# Mutating a minibinder against Protein S100-A10

Target, Protein S100-A10: MPSKTEIAMETLITSFHEFSGDKNYLTKDEFKSLLEKEFCGLLENQKNPNIAIDYLLREISQSRDDLVSFQEYFNLLAGLTIACNTFYGEEKKKGVKM

Starting binder, 83 residues: PSPEDILANLMKELFSMMMSGNIDEKRVEEIIDEIEEVVKNSPALKQLLRAYIKFFNLIAPDTEENQKILKKLEKLYDKLKAQ

Modelled complex:
């Protein structure tokens, strides 16, 4: 039986491919859909989530068509996880969800 | 405290202001200056700062005051990566 950590890794991989399909990259619209579905809690304080999503695309995509590779997606997740860990207690004090 | 801890504490203070909406603009400017001093000679801390800025862009309410703070942080990071 896989461990909880192995299941989490598999979930991160399968979530990417749910939106990318047989491609090995996400389009801008697919990346937006992934974030809105899988990271809706992080976006809950946004009146216009597109501001945050456009910022993230500019910061992570190296392609001129705003495509997001699995590596770019995973590097973003790693950074977000590090940040979540830093602010874990602060978020609970403010009632903010991860 | 380690430089990583100093950066985390500065970002936590800023996070608290942004999430509450109680913005002390003078303190924001002091925090940004202190962040620069902590991270300017450490590529690892610059990358950590970048990760924190991405996180804040997602989670902080998208008020005009918070957007101003985010732009200041982004300008700081842009300055630091050019070094």
């Amino acid at each position: 039986m896989p461990s909880k950590t192995e299941i989490a890794m598999e979930t991160l991989i399968t979530s990417f491919h749910e939106f990318s399909g047989d491609k090995n990259y996400l389009t801008k619209d697919e990346f937006k859909s992934l974030l809105e579905k899988e990271f809706c809690g992080l976006l809950e304080n946004q009146k216009n989530p597109n501001i945050a999503i456009d910022y993230l695309l500019r910061e992570i995509s190296q392609s001129r068509d705003d495509l997001v590779s699995f590596q770019e997606y995973f590097n973003l997740l790693a950074g977000l996880t590090i940040a979540c860990n830093t602010f874990y207690g602060e978020e609970k004090k403010k009632g903010v969800k991860m | 405290p380690s430089p990583e801890d100093i950066l985390a504490n500065l970002m936590k203070e800023l996070f608290s202001m942004m999430m509450s909406g109680n913005i002390d603009e003078k303190r924001v400017e002091e925090i940004i200056d202190e962040i620069e001093e902590v991270v300017k000679n450490s590529p690892a801390l610059k990358q950590l700062l970048r990760a924190y800025i991405k996180f804040f862009n997602l989670i902080a309410p998208d008020t005009e005051e918070n957007q101003k703070i985010l732009k200041k942080l982004e300008k700081l990071y842009d300055k630091l990566k050019a070094q």

The site on the target combines a largely hydrophobic helical surface, including Leu43, Leu56, Leu80, Ala83 and Phe87, with a polar loop from Asn45 to Asn48 and the acidic Glu59. The binder meets it mainly through helix 3 and the loop that follows, with further contacts from helices 1 and 4.

All structures and changes in binding described here are computer predictions, not laboratory measurements. Each mutant is made from and compared with the template, the best design so far, which at first is the starting binder. Mutations are always in the binder, and target residues are identified as such.

## Mutant 1

Q: What do Lys12Glu, Ala51Val and Tyr52Phe do together?

A: They are predicted to be strongly deleterious. In the template, Lys12 lies against target Thr86, Phe87 and Glu90, Ala51 sits on target Gly79, and Tyr52 hydrogen-bonds to target Thr86. The mutant cannot be placed reliably, so its contacts are unknown. Charge repulsion, crowding and a missing hydroxyl are all possible causes.

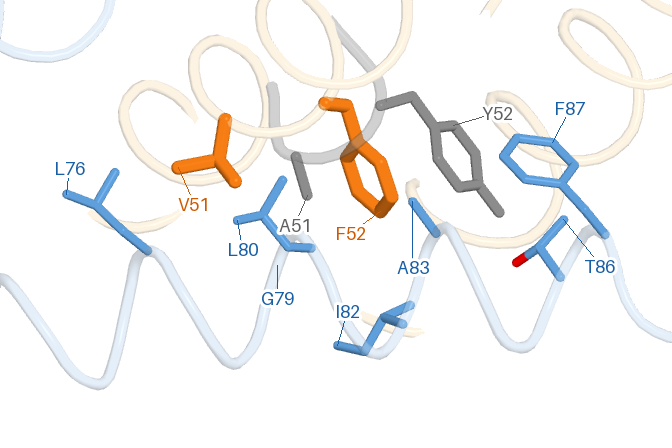
Tyr52Phe and Ala51Val near target Gly79, Ala83, Thr86 and Phe87, with old side chains gray, new ones orange and target residues blue. Only one of the repeated predictions is pictured each time, with dashes for its possible hydrogen bonds; the text follows the consensus of the predictions, so the two can differ.

## Mutant 2

Q: How does the binder fare with Ala8Val, Lys12His and Leu58Ala?

A: The prediction is strongly deleterious, and no dependable bound structure emerges. Ala8 only grazes target Thr86, whereas Leu58, in helix 3, nestles among target Leu43, Leu56 and Leu80. Alanine probably leaves that hydrophobic pocket underfilled, although the helix 1 mutations may also contribute.

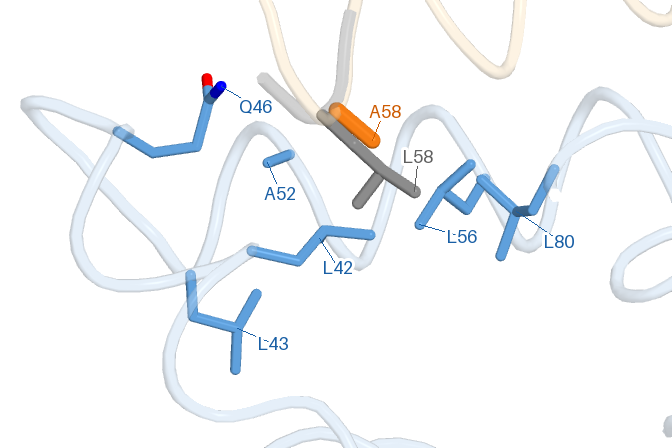
Leu58Ala among target Leu42, Leu43, Leu56 and Leu80.

## Mutant 3

Q: What follows from Leu58Phe and Ala60Glu?

A: This pair is predicted to be deleterious. Phe58 keeps the leucine's partners and also reaches target Leu35, Phe39 and Leu42, while loop position 60 retains its backbone hydrogen bond to target Gln46. The contacts do not explain the decline. The ring may fit awkwardly, or the new charge may carry a cost.

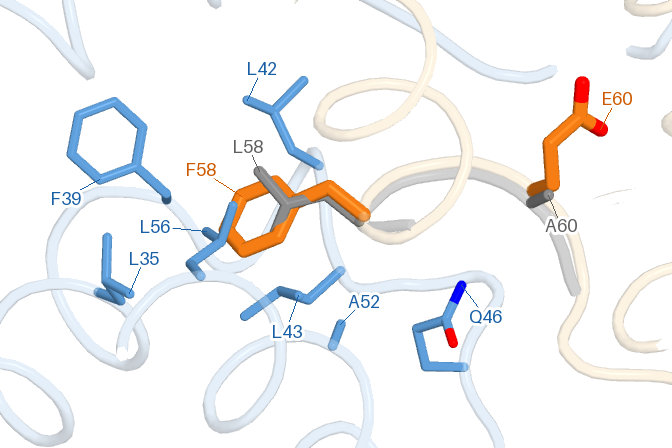
Leu58Phe and Ala60Glu with target Leu35, Phe39, Leu42, Leu43 and Gln46.

## Mutant 4

Q: What is the effect of Tyr52Glu, Phe55Leu and Asp62Gly?

A: A strongly deleterious effect is predicted. The template's Tyr52 and Phe55 cover the target helix around Ala83 and Phe87, and Asp62 hydrogen-bonds to the backbone of target Lys47 and Asn48. The mutant's position on the target is uncertain. Losing aromatic surface and a loop anchor at once plausibly undermines both regions.

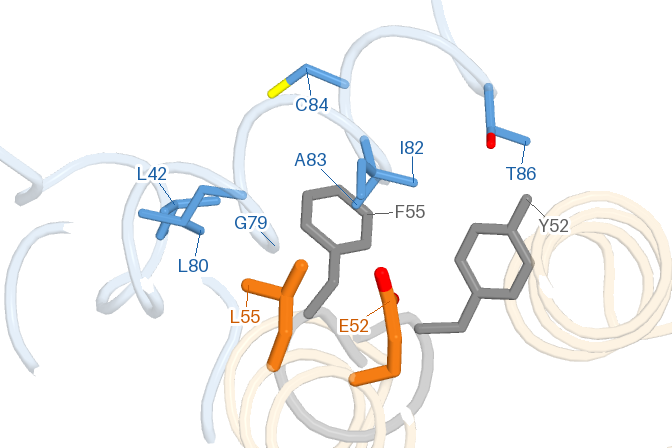
Phe55Leu and Tyr52Glu beside target Leu80, Ala83, Cys84 and Thr86.

## Mutant 5

Q: How do Tyr52Phe and Asp62Leu compare with the template?

A: Together they are predicted to be strongly deleterious. Phe52 still touches target Ala83, Thr86 and Phe87 but cannot hydrogen-bond to the threonine. Leu62 exchanges the aspartate's hydrogen bonds for packing against target Gln46, Ile51 and Ala52, and Pro61 loses touch with target Asn45. Nonpolar contact seems a poor substitute for these polar bonds, though neither mutation is tested alone.

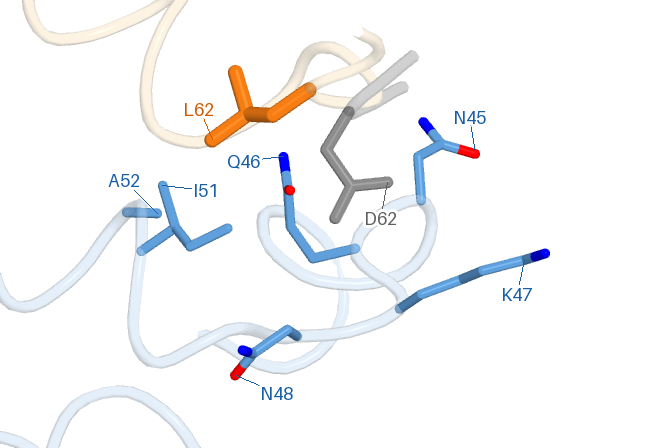
Asp62Leu beside target Asn45 to Asn48, Ile51 and Ala52.

## Mutant 6

Q: What happens with Phe56Asn and Asp62Glu?

A: The computed outcome is strongly deleterious, with no trustworthy placement of the binder. In the template, Phe56 rests against target Phe87, a contact that a small polar asparagine is unlikely to reproduce. Glu62 keeps the negative charge, but its extra length may misalign the hydrogen bonds to the target loop.

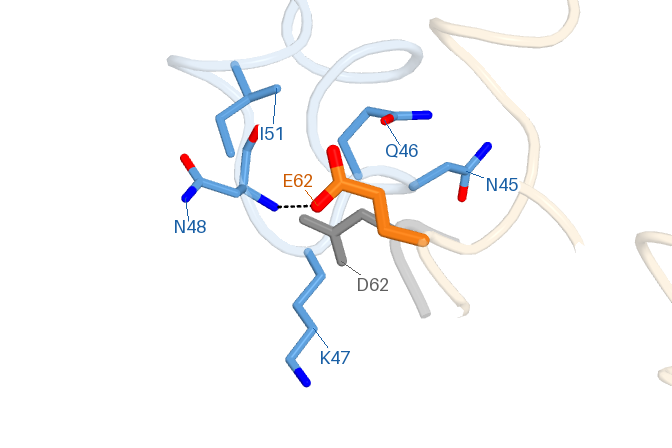
Asp62Glu with target Gln46, Lys47 and Asn48.

## Mutant 7

Q: What comes of Gln47Glu, Tyr77Leu and Lys81Arg?

A: The set is predicted to be beneficial and becomes the template. None of the old residues contacts the target steadily. Now Arg81, in helix 4, forms a salt bridge with target Glu59, Leu77 brushes target Tyr55 and Glu59, and binder Glu47 has no steady partner. Lys54 also shifts from target Tyr55 toward Glu59 and Ile60. The new charge pair is a plausible explanation, but the credit belongs to the group.

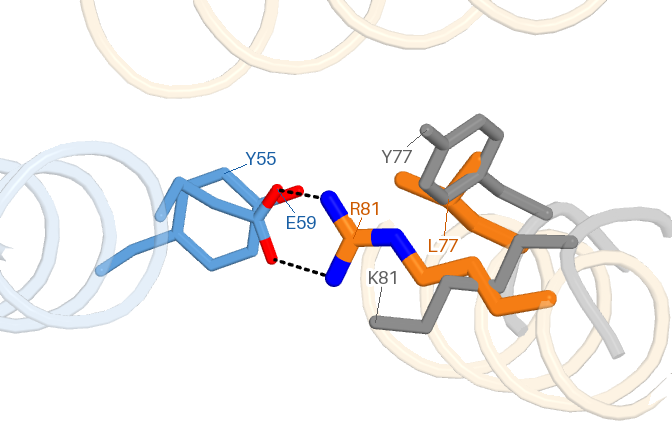
Lys81Arg and Tyr77Leu with target Tyr55 and Glu59.

## Mutant 8

Q: How does the template respond to Phe56Gln and Leu58Phe?

A: The change is predicted to be strongly deleterious. Gln56 still meets target Phe87, while Phe58 gains target Leu35 and Phe39 but loses Leu80. An amide is probably a poorer partner for the target's ring than phenylalanine, and the bulk at 58 may add to the cost.

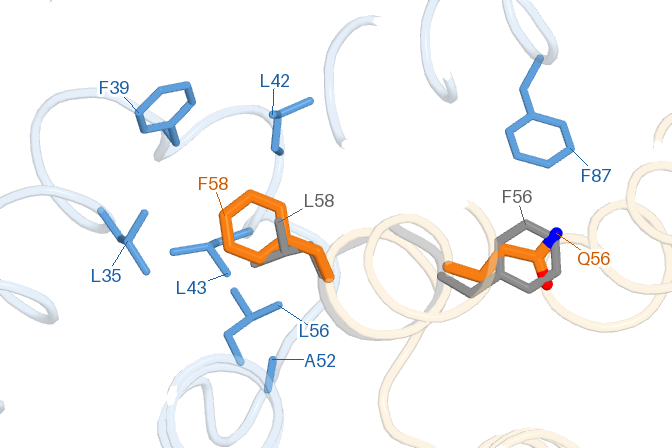
Leu58Phe and Phe56Gln with target Leu35, Phe39, Leu56 and Phe87.

## Mutant 9

Q: What do Arg50Trp, Tyr52Ser and Asp62Thr do?

A: They are strongly deleterious in the prediction. Trp50 gives up the salt bridge to target Glu59 and merely skims target Asn75 and Gly79. Ser52 keeps target Phe87 but loses Ala83 and Thr86. Thr62 hydrogen-bonds to target Gln46 instead of Lys47 and Asn48. New polar contacts from binder Lys54 and Asn57 apparently cannot compensate.

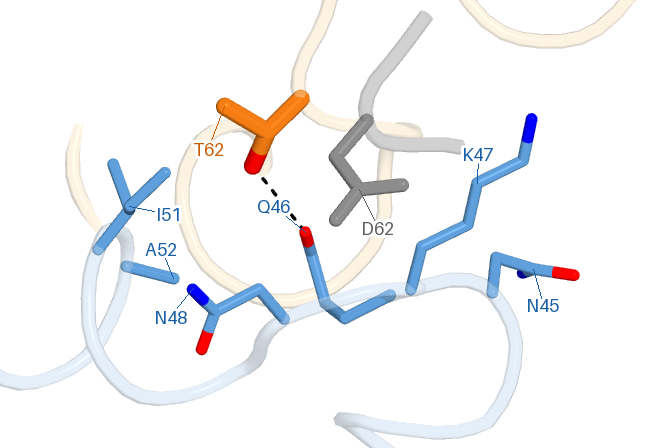
Asp62Thr with target Gln46, Lys47, Asn48 and Ile51.

## Mutant 10

Q: What results from pairing Phe15Leu with Leu58Phe?

A: A deleterious result is predicted. Leu15, in helix 1, still touches target Phe87, but binder Met11 no longer does. Phe58 again extends to target Leu35 and Phe39. Every mutant carrying it falls behind its template, which suggests that the pocket prefers leucine, although another mutation is always present.

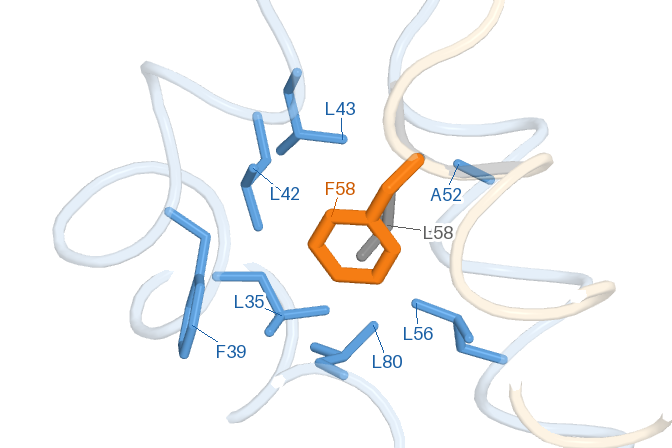
Leu58Phe among target Leu35, Phe39, Leu43, Leu56 and Leu80.

## Mutant 11

Q: How do Ala51Gly and Gln67Val affect the design?

A: They are predicted to be deleterious. Gly51 loses the alanine's contact with target Gly79, and Val67, in helix 4, loses a faint contact with target Ile51. The alanine's methyl group probably fills the space over the target's glycine, and glycine may also destabilize binder helix 3.

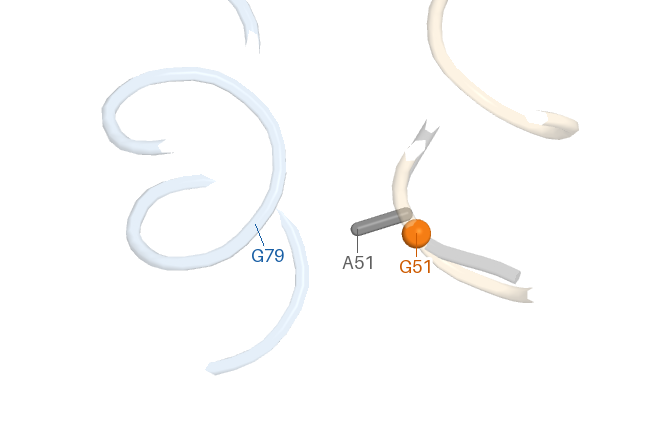
Ala51Gly opposite target Gly79.

## Mutant 12

Q: What is the outcome of Lys12Arg and Asn57His?

A: The prediction is beneficial, and both mutations pass into the template. Lys12 simply lies against target Thr86 and Phe87, whereas Arg12 hydrogen-bonds to the threonine's backbone while staying against the ring. His57 touches target Tyr55, as the asparagine does. Arginine's hydrogen-bonding reach may be responsible, or histidine may pair better with the tyrosine.

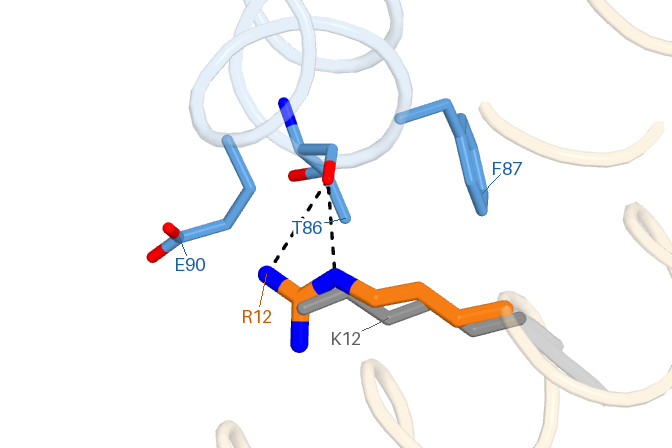
Lys12Arg with target Thr86, Phe87 and Glu90.

## Mutant 13

Q: Where do Phe15Met and Leu58Ser take the design?

A: This combination is predicted to be strongly deleterious, and its bound arrangement is unresolved. The template's Phe15 contacts target Phe87 and Tyr88, and Leu58 sits among the target's leucines. A small polar serine probably suits that oily pocket badly, and methionine lacks the aromatic face of Phe15.

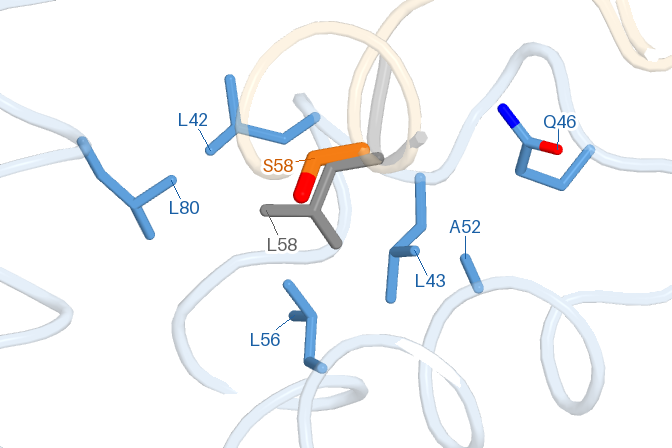
Leu58Ser, overlaid on the template's pose, with target Leu42, Leu43, Leu56 and Leu80.

## Mutant 14

Q: What happens when Phe56Ala accompanies Ile59Trp?

A: The predicted effect is deleterious. Ala56 no longer reaches target Phe87. Trp59 keeps the backbone hydrogen bond to target Asn45 but trades target Tyr88 for Gly41, Leu42 and Glu44. Either this new surface fails to repay the lost aromatic contact, or tryptophan may itself be too bulky.

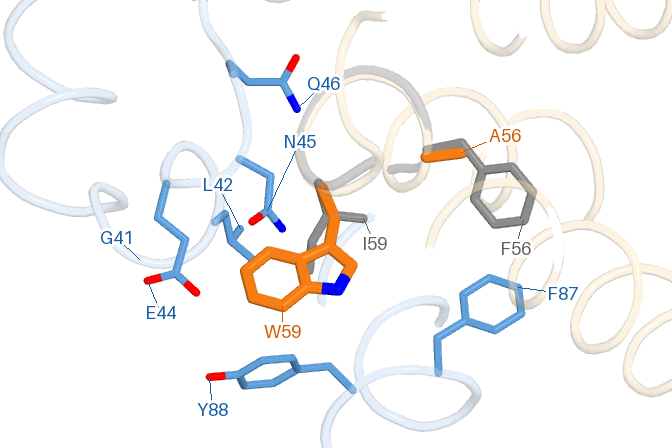
Ile59Trp and Phe56Ala with target Leu42, Glu44, Asn45, Phe87 and Tyr88.

## Mutant 15

Q: What do Arg50Glu, Leu58Ala and Pro61Met bring?

A: A strongly deleterious change is predicted, leaving no reliable complex to inspect. Glu50 puts a negative charge where arginine pairs with target Glu59, and Met61 replaces a rigid loop proline that touches target Asn45. As in the other mutants that shrink Leu58, an underfilled pocket is a likely contributor.

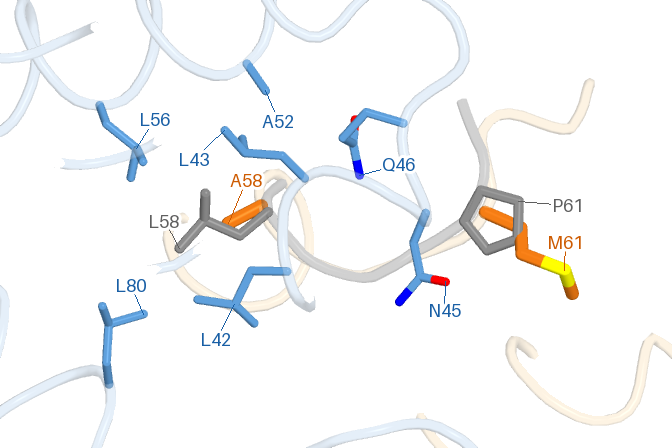
Leu58Ala and Pro61Met with target Leu43, Asn45, Leu56 and Leu80.

## Mutant 16

Q: How does the binder fare with Met11Leu and Arg50Lys?

A: The pair is predicted to be about neutral, so the template stays. Leu11 touches target Phe87 as methionine does. Lys50 loses the arginine's salt bridge and hydrogen bond to target Glu59, while Ile59 gains contact with target Leu42. Those Arg50 bonds appear dispensable here, perhaps because Arg81 can also pair with that glutamate.

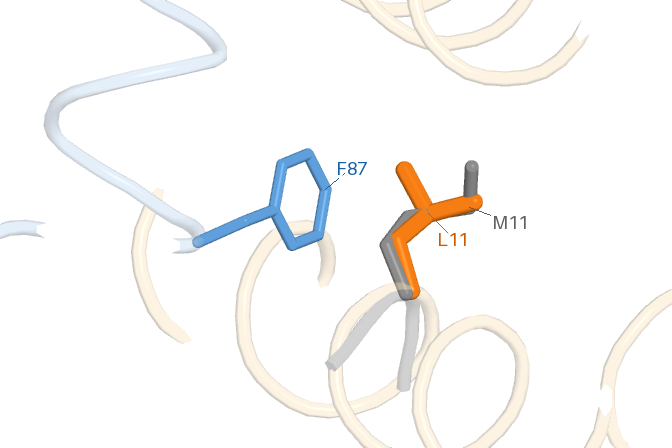
Met11Leu beside target Phe87.

## Mutant 17

Q: What is the effect of Lys54Met and Ile59Val?

A: They are predicted to be beneficial and are carried forward. Met54 touches the same target residues as the lysine: Leu56, Glu59 and Leu76. Val59 keeps the backbone hydrogen bond to target Asn45 and contacts target Leu42 instead of Tyr88. Arg12 adds packing against target Thr86, and His57 against target Ala52. An uncharged methionine may sit more comfortably beside the leucines, but its effect cannot be separated from the valine's.

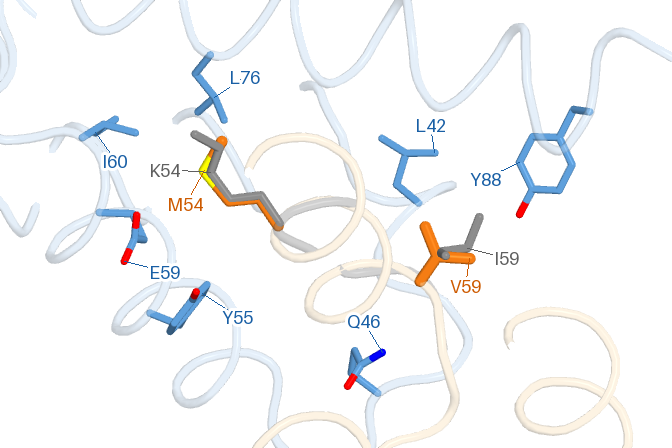
Lys54Met and Ile59Val with target Leu42, Glu59, Leu76 and Tyr88.

## The resulting design

Mutant 17 is the best design overall and is predicted to bind far better than the starting binder. It carries Lys12Arg, Gln47Glu, Lys54Met, Asn57His, Ile59Val, Tyr77Leu and Lys81Arg.

Final binder: PSPEDILANLMRELFSMMMSGNIDEKRVEEIIDEIEEVVKNSPALKELLRAYIMFFHLVAPDTEENQKILKKLEKLLDKLRAQ

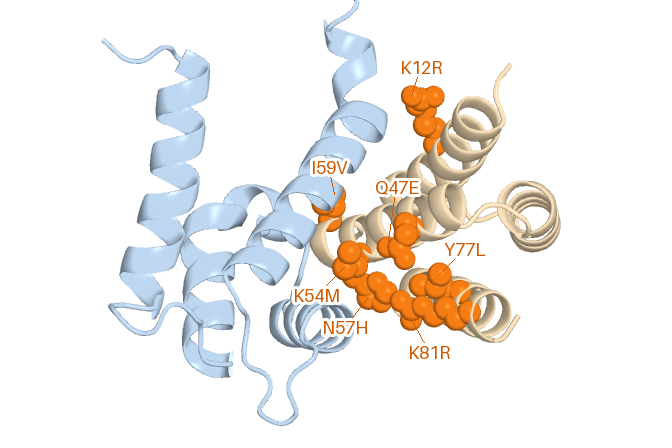
The whole final complex, with the target pale blue, the binder pale orange and side chains that differ from the start as orange spheres.

## What this target wants from a binder

The predictions favor a hydrophobic face on binder helix 3: leucine at 58 for the target's leucine pocket, alanine at 51 over target Gly79, and aromatic Tyr52, Phe55 and Phe56 around target Phe87, supported by Phe15 from helix 1. They also favor precise polar anchors, namely the Tyr52 hydroxyl for target Thr86 and Asp62 for the backbone of the target loop.

Around that core, the predicted gains come with arginine at 12 and 81, methionine at 54, histidine at 57 and valine at 59. Positions 11 and 50 appear to tolerate conservative replacements. Because the mutations come in groups, each single-position preference is an inference.

The predictions argue against shrinking or enlarging Leu58 or Ala51, removing the aromatic rings, and replacing Tyr52 or Asp62, even with close relatives. They favor keeping this core intact and refining the positions around it.